Researcher: The site on response regulator rcp1, from Bacteroidota, puts a cluster of aspartates beside a patch of leucine and aromatic side chains. How does a minibinder cope with charge and grease so close together?

Target: MSDEIQILLIEDDQDDVDLFQYALQTNAVACELNVIMQGDEIAPYLATSPSQPDIIVMDLNLPLVHGRDVLKQIKATDHFRQVPVLVLTTSSANEDRDYCYAMGANEFITKPTTLAGFNSLMSAIVHLTGTGSR

Starting binder: ERTIRLALRSPDGKVYITFEGIVRRNGSGRFRIRLEGDASPEEVLAALDELERAVQSFPEPARRKALRKILLQRLRAQQ

This is the structural model for those sequences.
């Protein structure tokens, strides 16, 4: 049985995807990473995916869709409702944080600009998948 | 939206740095750092230090996006 964490990353910026992958590697996180870069692919993914990830990491600032609507869709889909959601976004506004938690997000993290910040992010991911997922 | 462009030469002249891109109000957008020249990893990292200082004057969210891009380039240079 695989012990790899199944991570779904919803992020439209390839540089942020690459940085996320580097952080996983430098922290030796055993995972499989699936990336959705186009916001209009999210609803079809939720409707057709036969399995659920261990965690969803998502940005609020997505083209073509509002990230708030994506969070709502995830929590309204039975198959995915119990999957932990970590919001990873450029916003540090209390309004965005409060809304995300009210809609069922498990963590709200402003995108780090340092390696130490990314190390903390990876710890949060491991924690959510080891203690609160499912 | 805002177009951002910066071109620098490293202090020793071995690296040309071009930073450019577009940042939208919602924080989305794309940046590109291009490093040209014949430089060791140490010289590339020094050039990235110079770029990091230069971007501190950028308005948010462009400043943080630029810092993340620079961090990515640092990690690549340290491979």
């Amino acid at each position: 049985m695989s012990d790899e964490i199944q991570i779904l990353l919803i992020e439209d910026d390839q540089d942020d995807v690459d940085l996320f992958q580097y952080a996983l590697q430098t922290n030796a996180v055993a995972c499989e990473l699936n990336v959705i870069m186009q916001g209009d692919e999210i609803a079809p993914y939720l409707a057709t995916s036969p399995s659920q990830p261990d965690i969803i990491v998502m940005d609020l600032n997505l083209p073509l869709v509002h990230g708030r609507d994506v969070l709502k869709q995830i929590k309204a889909t039975d198959h995915f409702r119990q999957v932990p959601v970590l919001v990873l976004t450029t916003s540090s506004a209390n309004e965005d944080r409060d809304y995300c938690y009210a809609m069922g997000a498990n963590e709200f993290i402003t995108k780090p600009t340092t390696l130490a910040g990314f190390n903390s992010l990876m710890s949060a991911i491991v924690h959510l998948t080891g203690t609160g997922s499912r | 939206e805002r177009t951002i462009r910066l071109a620098l030469r490293s202090p020793d002249g071995k690296v040309y740095i071009t930073f450019e891109g577009i940042v939208r109000r919602n924080g989305s957008g794309r940046f590109r750092i291009r490093l040209e020249g014949d430089a060791s990893p140490e010289e590339v990292l020094a050039a990235l230090d110079e770029l990091e200082r230069a971007v501190q004057s950028f308005p948010e969210p462009a400043r943080r996006k630029a810092l993340r891009k620079i961090l990515l380039q640092r990690l690549r240079a340290q491979q």

Modeller: Everything said here about structures and outcomes is computed, not measured. The binder starts with its second helix across the site, turning arginines and lysines toward the acids and leucines toward the nonpolar patch. Each trial edits the best design so far, the reference. Edits are always to the binder and come in groups, so their individual effects are uncertain.

Researcher: What do L67F, R68A, L75W and R76I do to that helix?

Modeller: The variant ranks far lower, with no reliable placement on the target. In the reference, binder R68 and R76 form salt bridges to target D16 and D18, which alanine and isoleucine cannot do. That loss is a plausible cause, though the larger rings at 67 and 75 may also fit poorly.

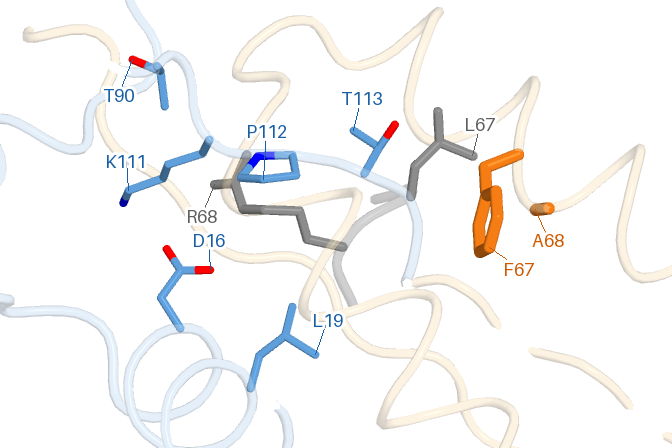
R68A and L67F, laid onto the reference pose near target D16, K111 and T113, with old side chains gray, new ones orange and target residues blue. These views use one predicted model apiece and draw its polar contacts as dashes; the discussion ignores those that don't recur across predictions.

Researcher: And K69Q, L71I, L75I and Q79N?

Modeller: Predicted binding is weaker. Binder K69 had a salt bridge to target D15, which the neutral glutamine only grazes. Isoleucine at 71 trades target L115 for T113, isoleucine at 75 stays against target Y22, and the shorter N79 leaves that ring. Lost charge pairing and altered packing could both contribute.

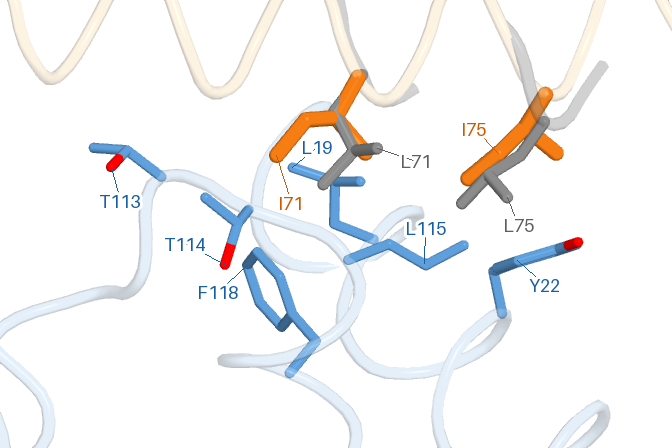
L71I and L75I beside target L19, Y22, L115 and F118.

Researcher: How about R30Y, R64M, R68F and L71G?

Modeller: They come out far behind in the prediction, and the binder's position is uncertain. The reference's R64 hydrogen-bonds to the backbone of target T90, while its L71 nestles among target L19, T114, L115 and F118. These edits remove that donor, the nonpolar side chain and the partner for target D16 together. Glycine may also loosen the helix.

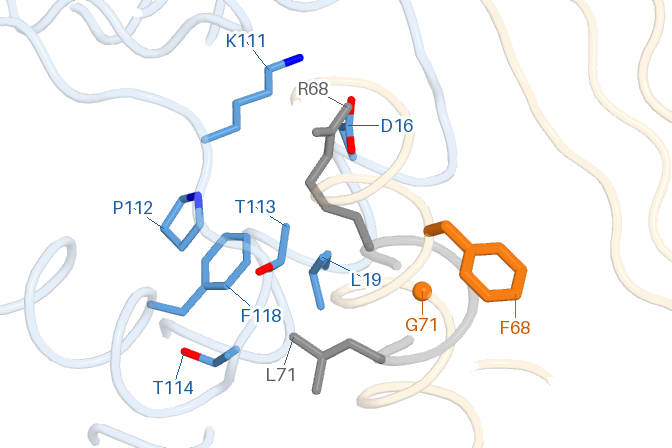
R68F and L71G, laid onto the reference pose near target D16, L19 and F118.

Researcher: What comes of E43A, V44I, V55I and L67Q?

Modeller: The ranking is essentially unchanged, so the reference stays. The first three lie in the binder's first helix, with no lasting target contact. Glutamine at 67 rests against target T113 as leucine did, suggesting that this spot tolerates a polar side chain. Binder L72, R76 and Q79 lose touch with target Y22 at no evident net cost.

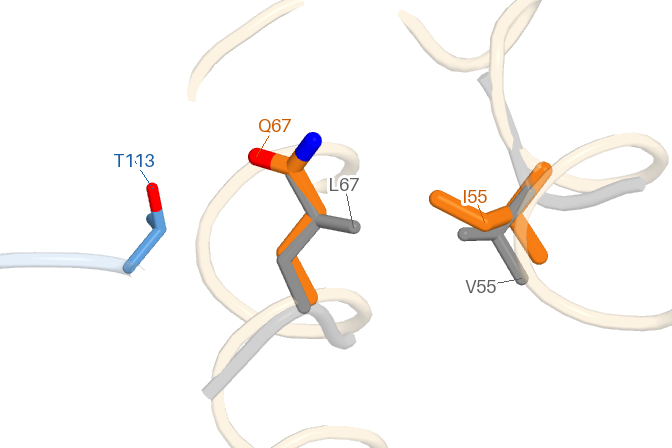
L67Q and V55I, shown with target T113.

Researcher: Take G27Y, K65Y, R68T and K69N.

Modeller: The predicted effect is strongly negative. New hydrogen bonds do appear, from binder Y27, Y65 and T68 to target N61, D13 and the P112 backbone respectively. But the salt bridges from binder 65, 68 and 69 to target D13, D16 and D15 vanish. I infer that these neutral contacts are poor compensation on so acidic a surface.

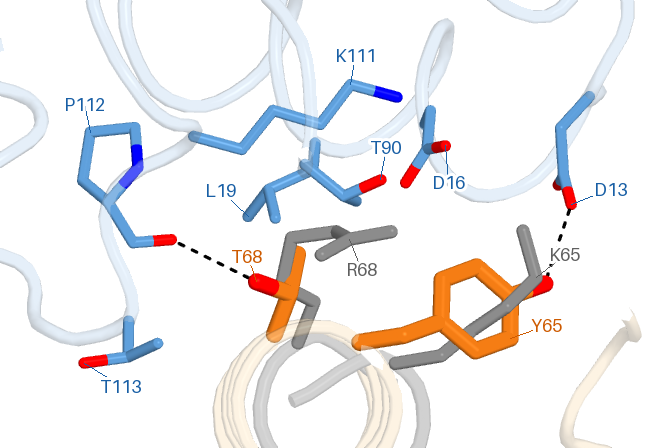
R68T and K65Y near target D13, D16, T90 and P112.

Researcher: What about S28A, R64K, R68Y and L72M?

Modeller: That design ranks lower. Tyrosine at 68 lies against target D16, K111 and P112 but offers no positive charge, and lysine at 64 touches target T90 without the backbone hydrogen bond. Methionine at 72 shifts toward target F118, while binder L71 loses both that ring and target L19. Binder A28 meets target N61 and binder K69 picks up target D16, apparently too little to offset the rearrangement.

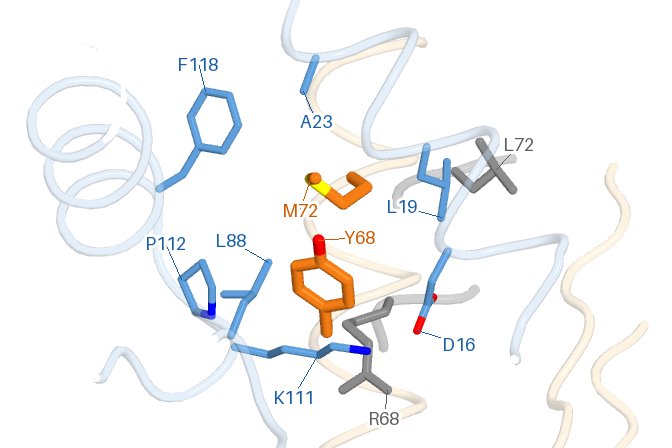
R68Y and L72M among target D16, L19, K111 and F118.

Researcher: Where do K65R, R68N, L72Q and L75I land?

Modeller: Far behind the reference in the prediction. Arginine at 65 loses the bridge to target D13 and sits near the like-charged target K111. Asparagine at 68 bonds to the target P112 backbone but gives up D16. Binder L72 spanned target D15, D18, L19 and Y22, whereas glutamine keeps only D15. Isoleucine at 75 adds target L115, but those losses probably dominate.

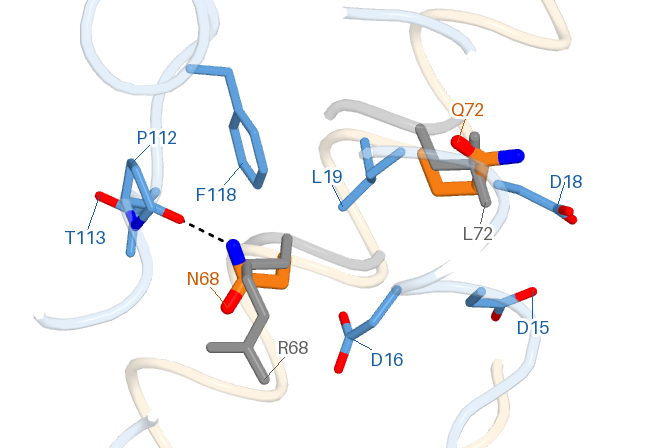
R68N and L72Q near target D15, D16, L19 and P112.

Researcher: And G29R, F31W, K65F and L72E?

Modeller: Predicted binding is much weaker, and no dependable arrangement emerges. Glutamate at 72 would put a negative charge where leucine lay against target D15 and D18, so repulsion is a reasonable suspicion. Phenylalanine at 65 cannot form a salt bridge, and the binder's third strand gains bulk at 29 and 31, where it skimmed target D13 and D15.

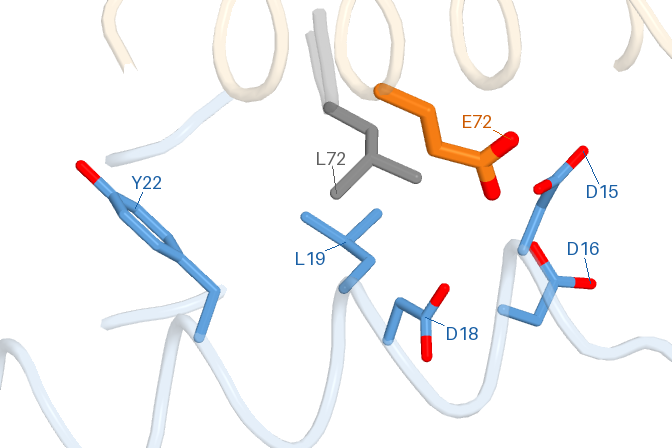
L72E beside target D15, D18, L19 and Y22.

Researcher: How do R64A, L67M, L72F and L75Y fare?

Modeller: They rank lower. Tyrosine at 75 spreads beyond target Y22 onto L19, A23, T26 and L115, phenylalanine at 72 keeps most of leucine's neighbours, and methionine at 67 still meets target T113. However, alanine at 64 loses hold of the target, and binder R76 loses its bridge to target D18. The wider coverage seemingly fails to repay those losses.

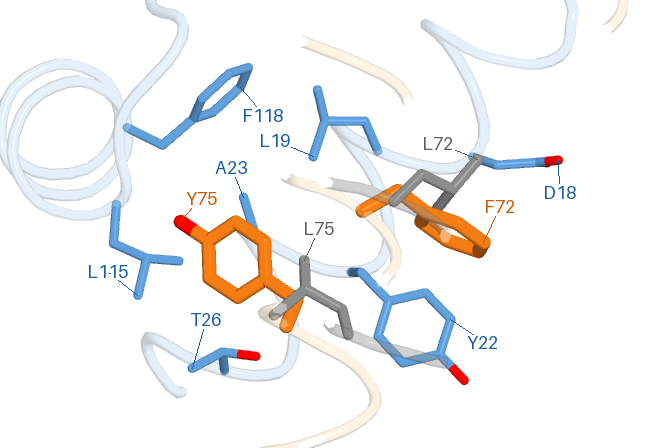
L75Y and L72F near target L19, Y22, A23 and T26.

Researcher: What happens with F31N, R64S, L72Y and Q79V?

Modeller: The predicted effect is heavily negative. Serine at 64 loses the hydrogen bond and merely brushes target T113, while binder 31 and 79 keep similar contacts. Tyrosine at 72 leaves target D15, and the bridge from binder R76 to target D18 disappears again. A ring at 72 may disturb that pair, although both such variants also shorten binder R64.

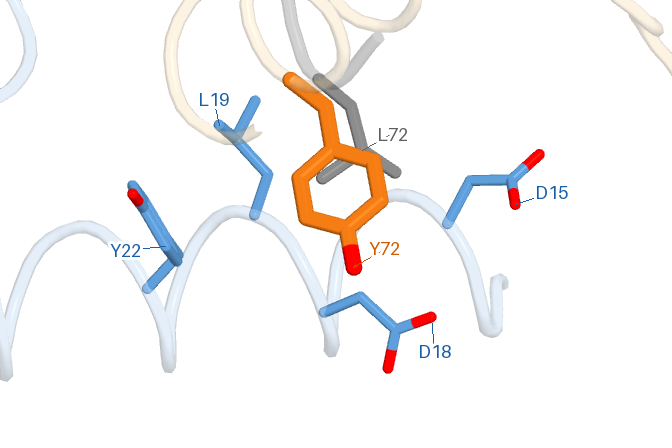
L72Y with target D15, D18, L19 and Y22.

Researcher: Consider G27K, R30F, L71R and L72G.

Modeller: This variant ranks far lower and has no trustworthy bound position. Binder 27 and 30 had no persistent contacts, but both leucines covered target L19. Arginine at 71 would bring charge into the nonpolar patch, and glycine at 72 would leave a gap, either of which could undermine the interface.

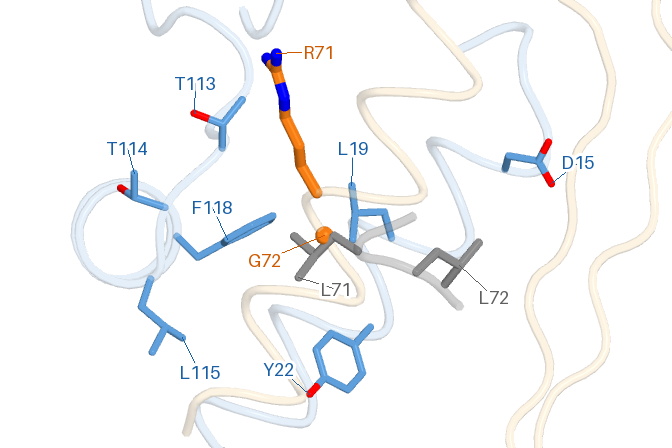
L71R and L72G near target L19, Y22, L115 and F118.

Researcher: And F31Y, R68Q, L72V and L75M?

Modeller: They come out behind in the prediction. Glutamine at 68 bonds to the target K111 backbone but lacks the bridge to D16. The shorter valine at 72 retains only target D15 and L19, while methionine at 75 extends to target D18 and L19, and binder Y31 stays clear. Again, a neutral hydrogen bond seems an incomplete substitute for the arginine.

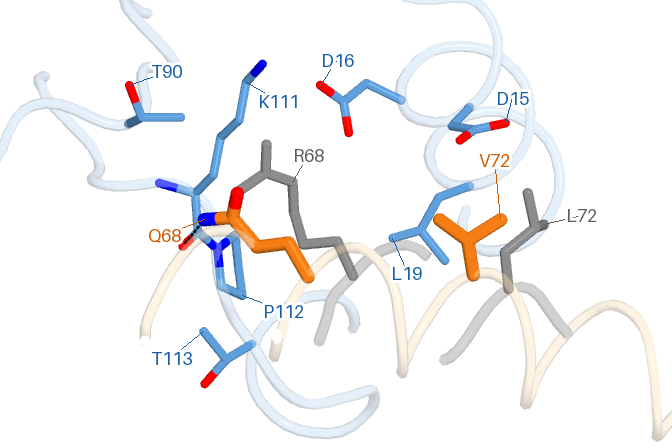
R68Q and L72V near target D15, D16, L19 and K111.

Researcher: What of G29P, R64M, L67F and L72M?

Modeller: Predicted binding is weaker. Binder M64 and F67 both still touch target T113, but methionine cannot supply arginine's hydrogen bond. Proline at 29 loses a faint contact with target D13, and binder M72, R76 and Q79 leave target Y22. Those three positions left it harmlessly in trial 4, so I suspect the missing bond or the backbone constraint of proline.

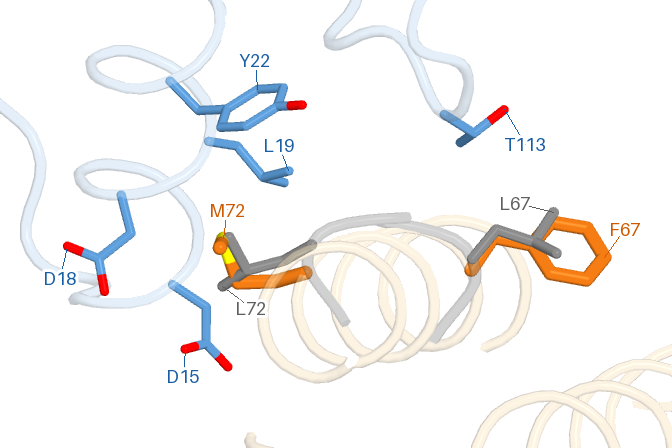
L72M and L67F near target L19, Y22 and T113.

Researcher: How about R24N, S40P, P61D and L75I?

Modeller: The design ranks higher and becomes the reference, carrying all four edits forward. Isoleucine at 75 keeps target Y22 and adds L115, while aspartate at 61 just reaches target T90. Binder 24 and 40 make no stable target contact, so any contribution is probably through the fold. L75I also appeared in two lower-ranked variants, and cannot be credited alone.

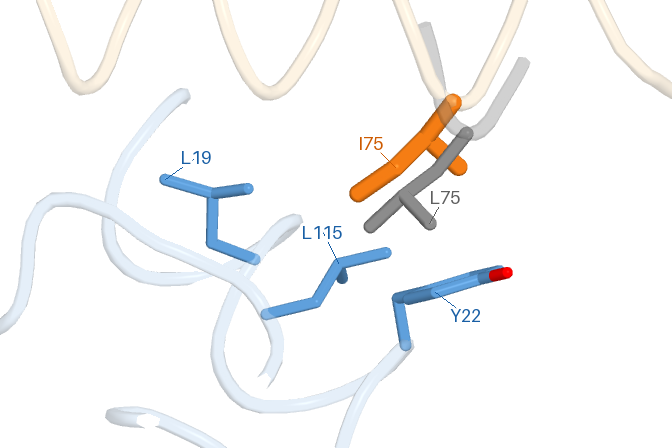
L75I beside target L19, Y22 and L115.

Researcher: What do R64L, R68K, L71I and Q79W do?

Modeller: They fall far behind in the prediction, leaving the complex poorly defined. In this reference, binder R64 bonds to the target K111 backbone, which leucine's side chain cannot do. Lysine at 68 keeps the charge but lacks arginine's reach and flat, multi-donor tip, which may matter at target D16. The branching at 71 and bulk at 79 could also contribute.

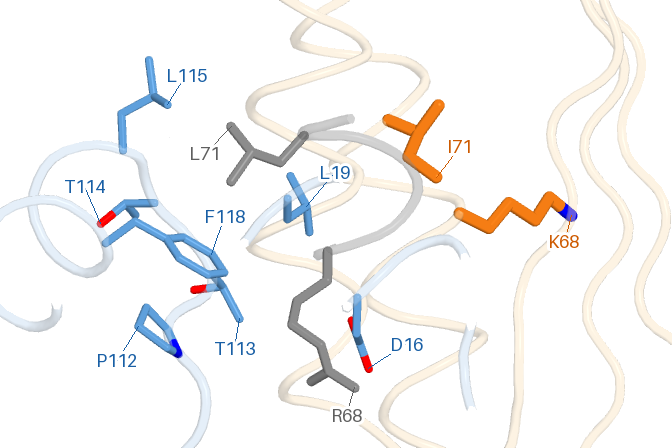
R68K and L71I, laid onto the reference pose near target D16, L19 and F118.

Researcher: And E1S, V15A, D61E and K65S?

Modeller: The predicted effect is positive, and all four enter the reference. The longer glutamate at 61 now rests against target T90 and hydrogen-bonds to it, a plausible source of the gain. Binder K65 was by now only grazing target D13, so serine sacrifices little. Binder K69 regains close contact with target D15, while binder 1 and 15 remain off the interface.

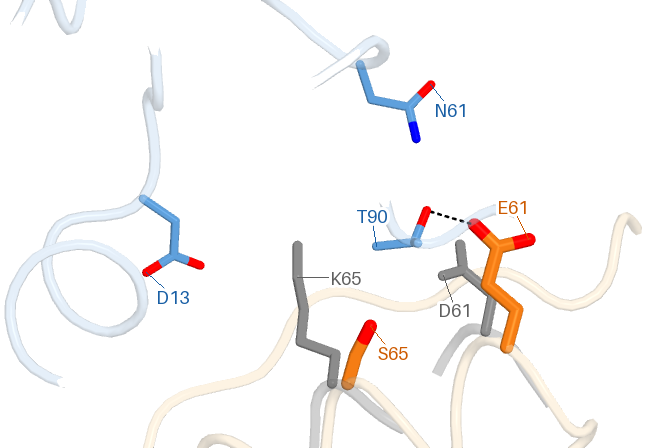
D61E and K65S near target D13, N61 and T90.

Researcher: What about E61K, R64S, R68L and R76Q?

Modeller: Predicted binding is far weaker. Binder K61 touches target S91 instead of bonding to T90, and binder S64 loses the target K111 backbone. Leucine at 68 contacts target L19, K111 and F118 but cannot pair with D16, and glutamine at 76 releases target D18. Nonpolar contact apparently cannot replace this polar network.

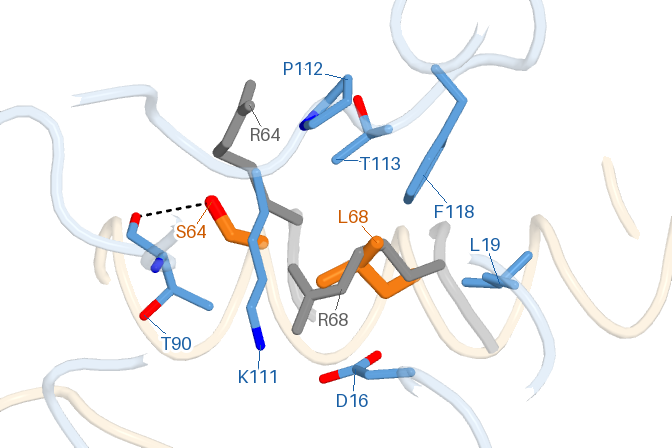
R68L and R64S near target D16, L19, T90 and K111.

Researcher: Which design is best overall, and what does this target want?

Modeller: The design from trial 16 ranks far higher than the start, with a confidently predicted interface. It carries E1S, V15A, R24N, S40P, P61E, K65S and L75I.

Final binder: SRTIRLALRSPDGKAYITFEGIVNRNGSGRFRIRLEGDAPPEEVLAALDELERAVQSFPEEARRSALRKILLQRIRAQQ

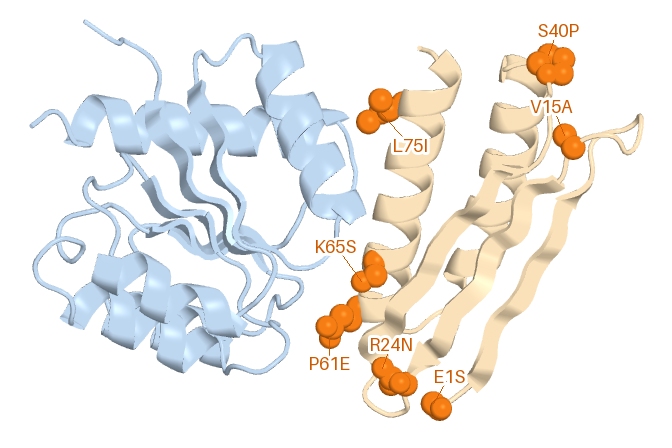
The whole final complex, with the target pale blue, the binder pale orange and side chains that differ from the start as orange spheres.

Modeller: The predictions favor positive side chains facing the target's acids: binder R68 at D16, R76 at D18, K69 at D13 and D15, and R30 at D12. Binder R68 also lies along target L19 and K111 to T113, and every variant replacing it ranks lower, though none changes it alone. Toward the target's loops, they favor arginine at 64 to donate a hydrogen bond to the backbone and glutamate at 61 to accept one from T90.

For the patch of target L19, Y22, L115 and F118, they favor medium aliphatic side chains: leucine at 71 and 72, and isoleucine at 75. Binder 67 appears to tolerate glutamine, and 65 need not be charged. They weigh against charge or glycine at 71 and 72, rings at 72, and trading the arginines at 64, 68 and 76 for neutral side chains, even when new contacts appear.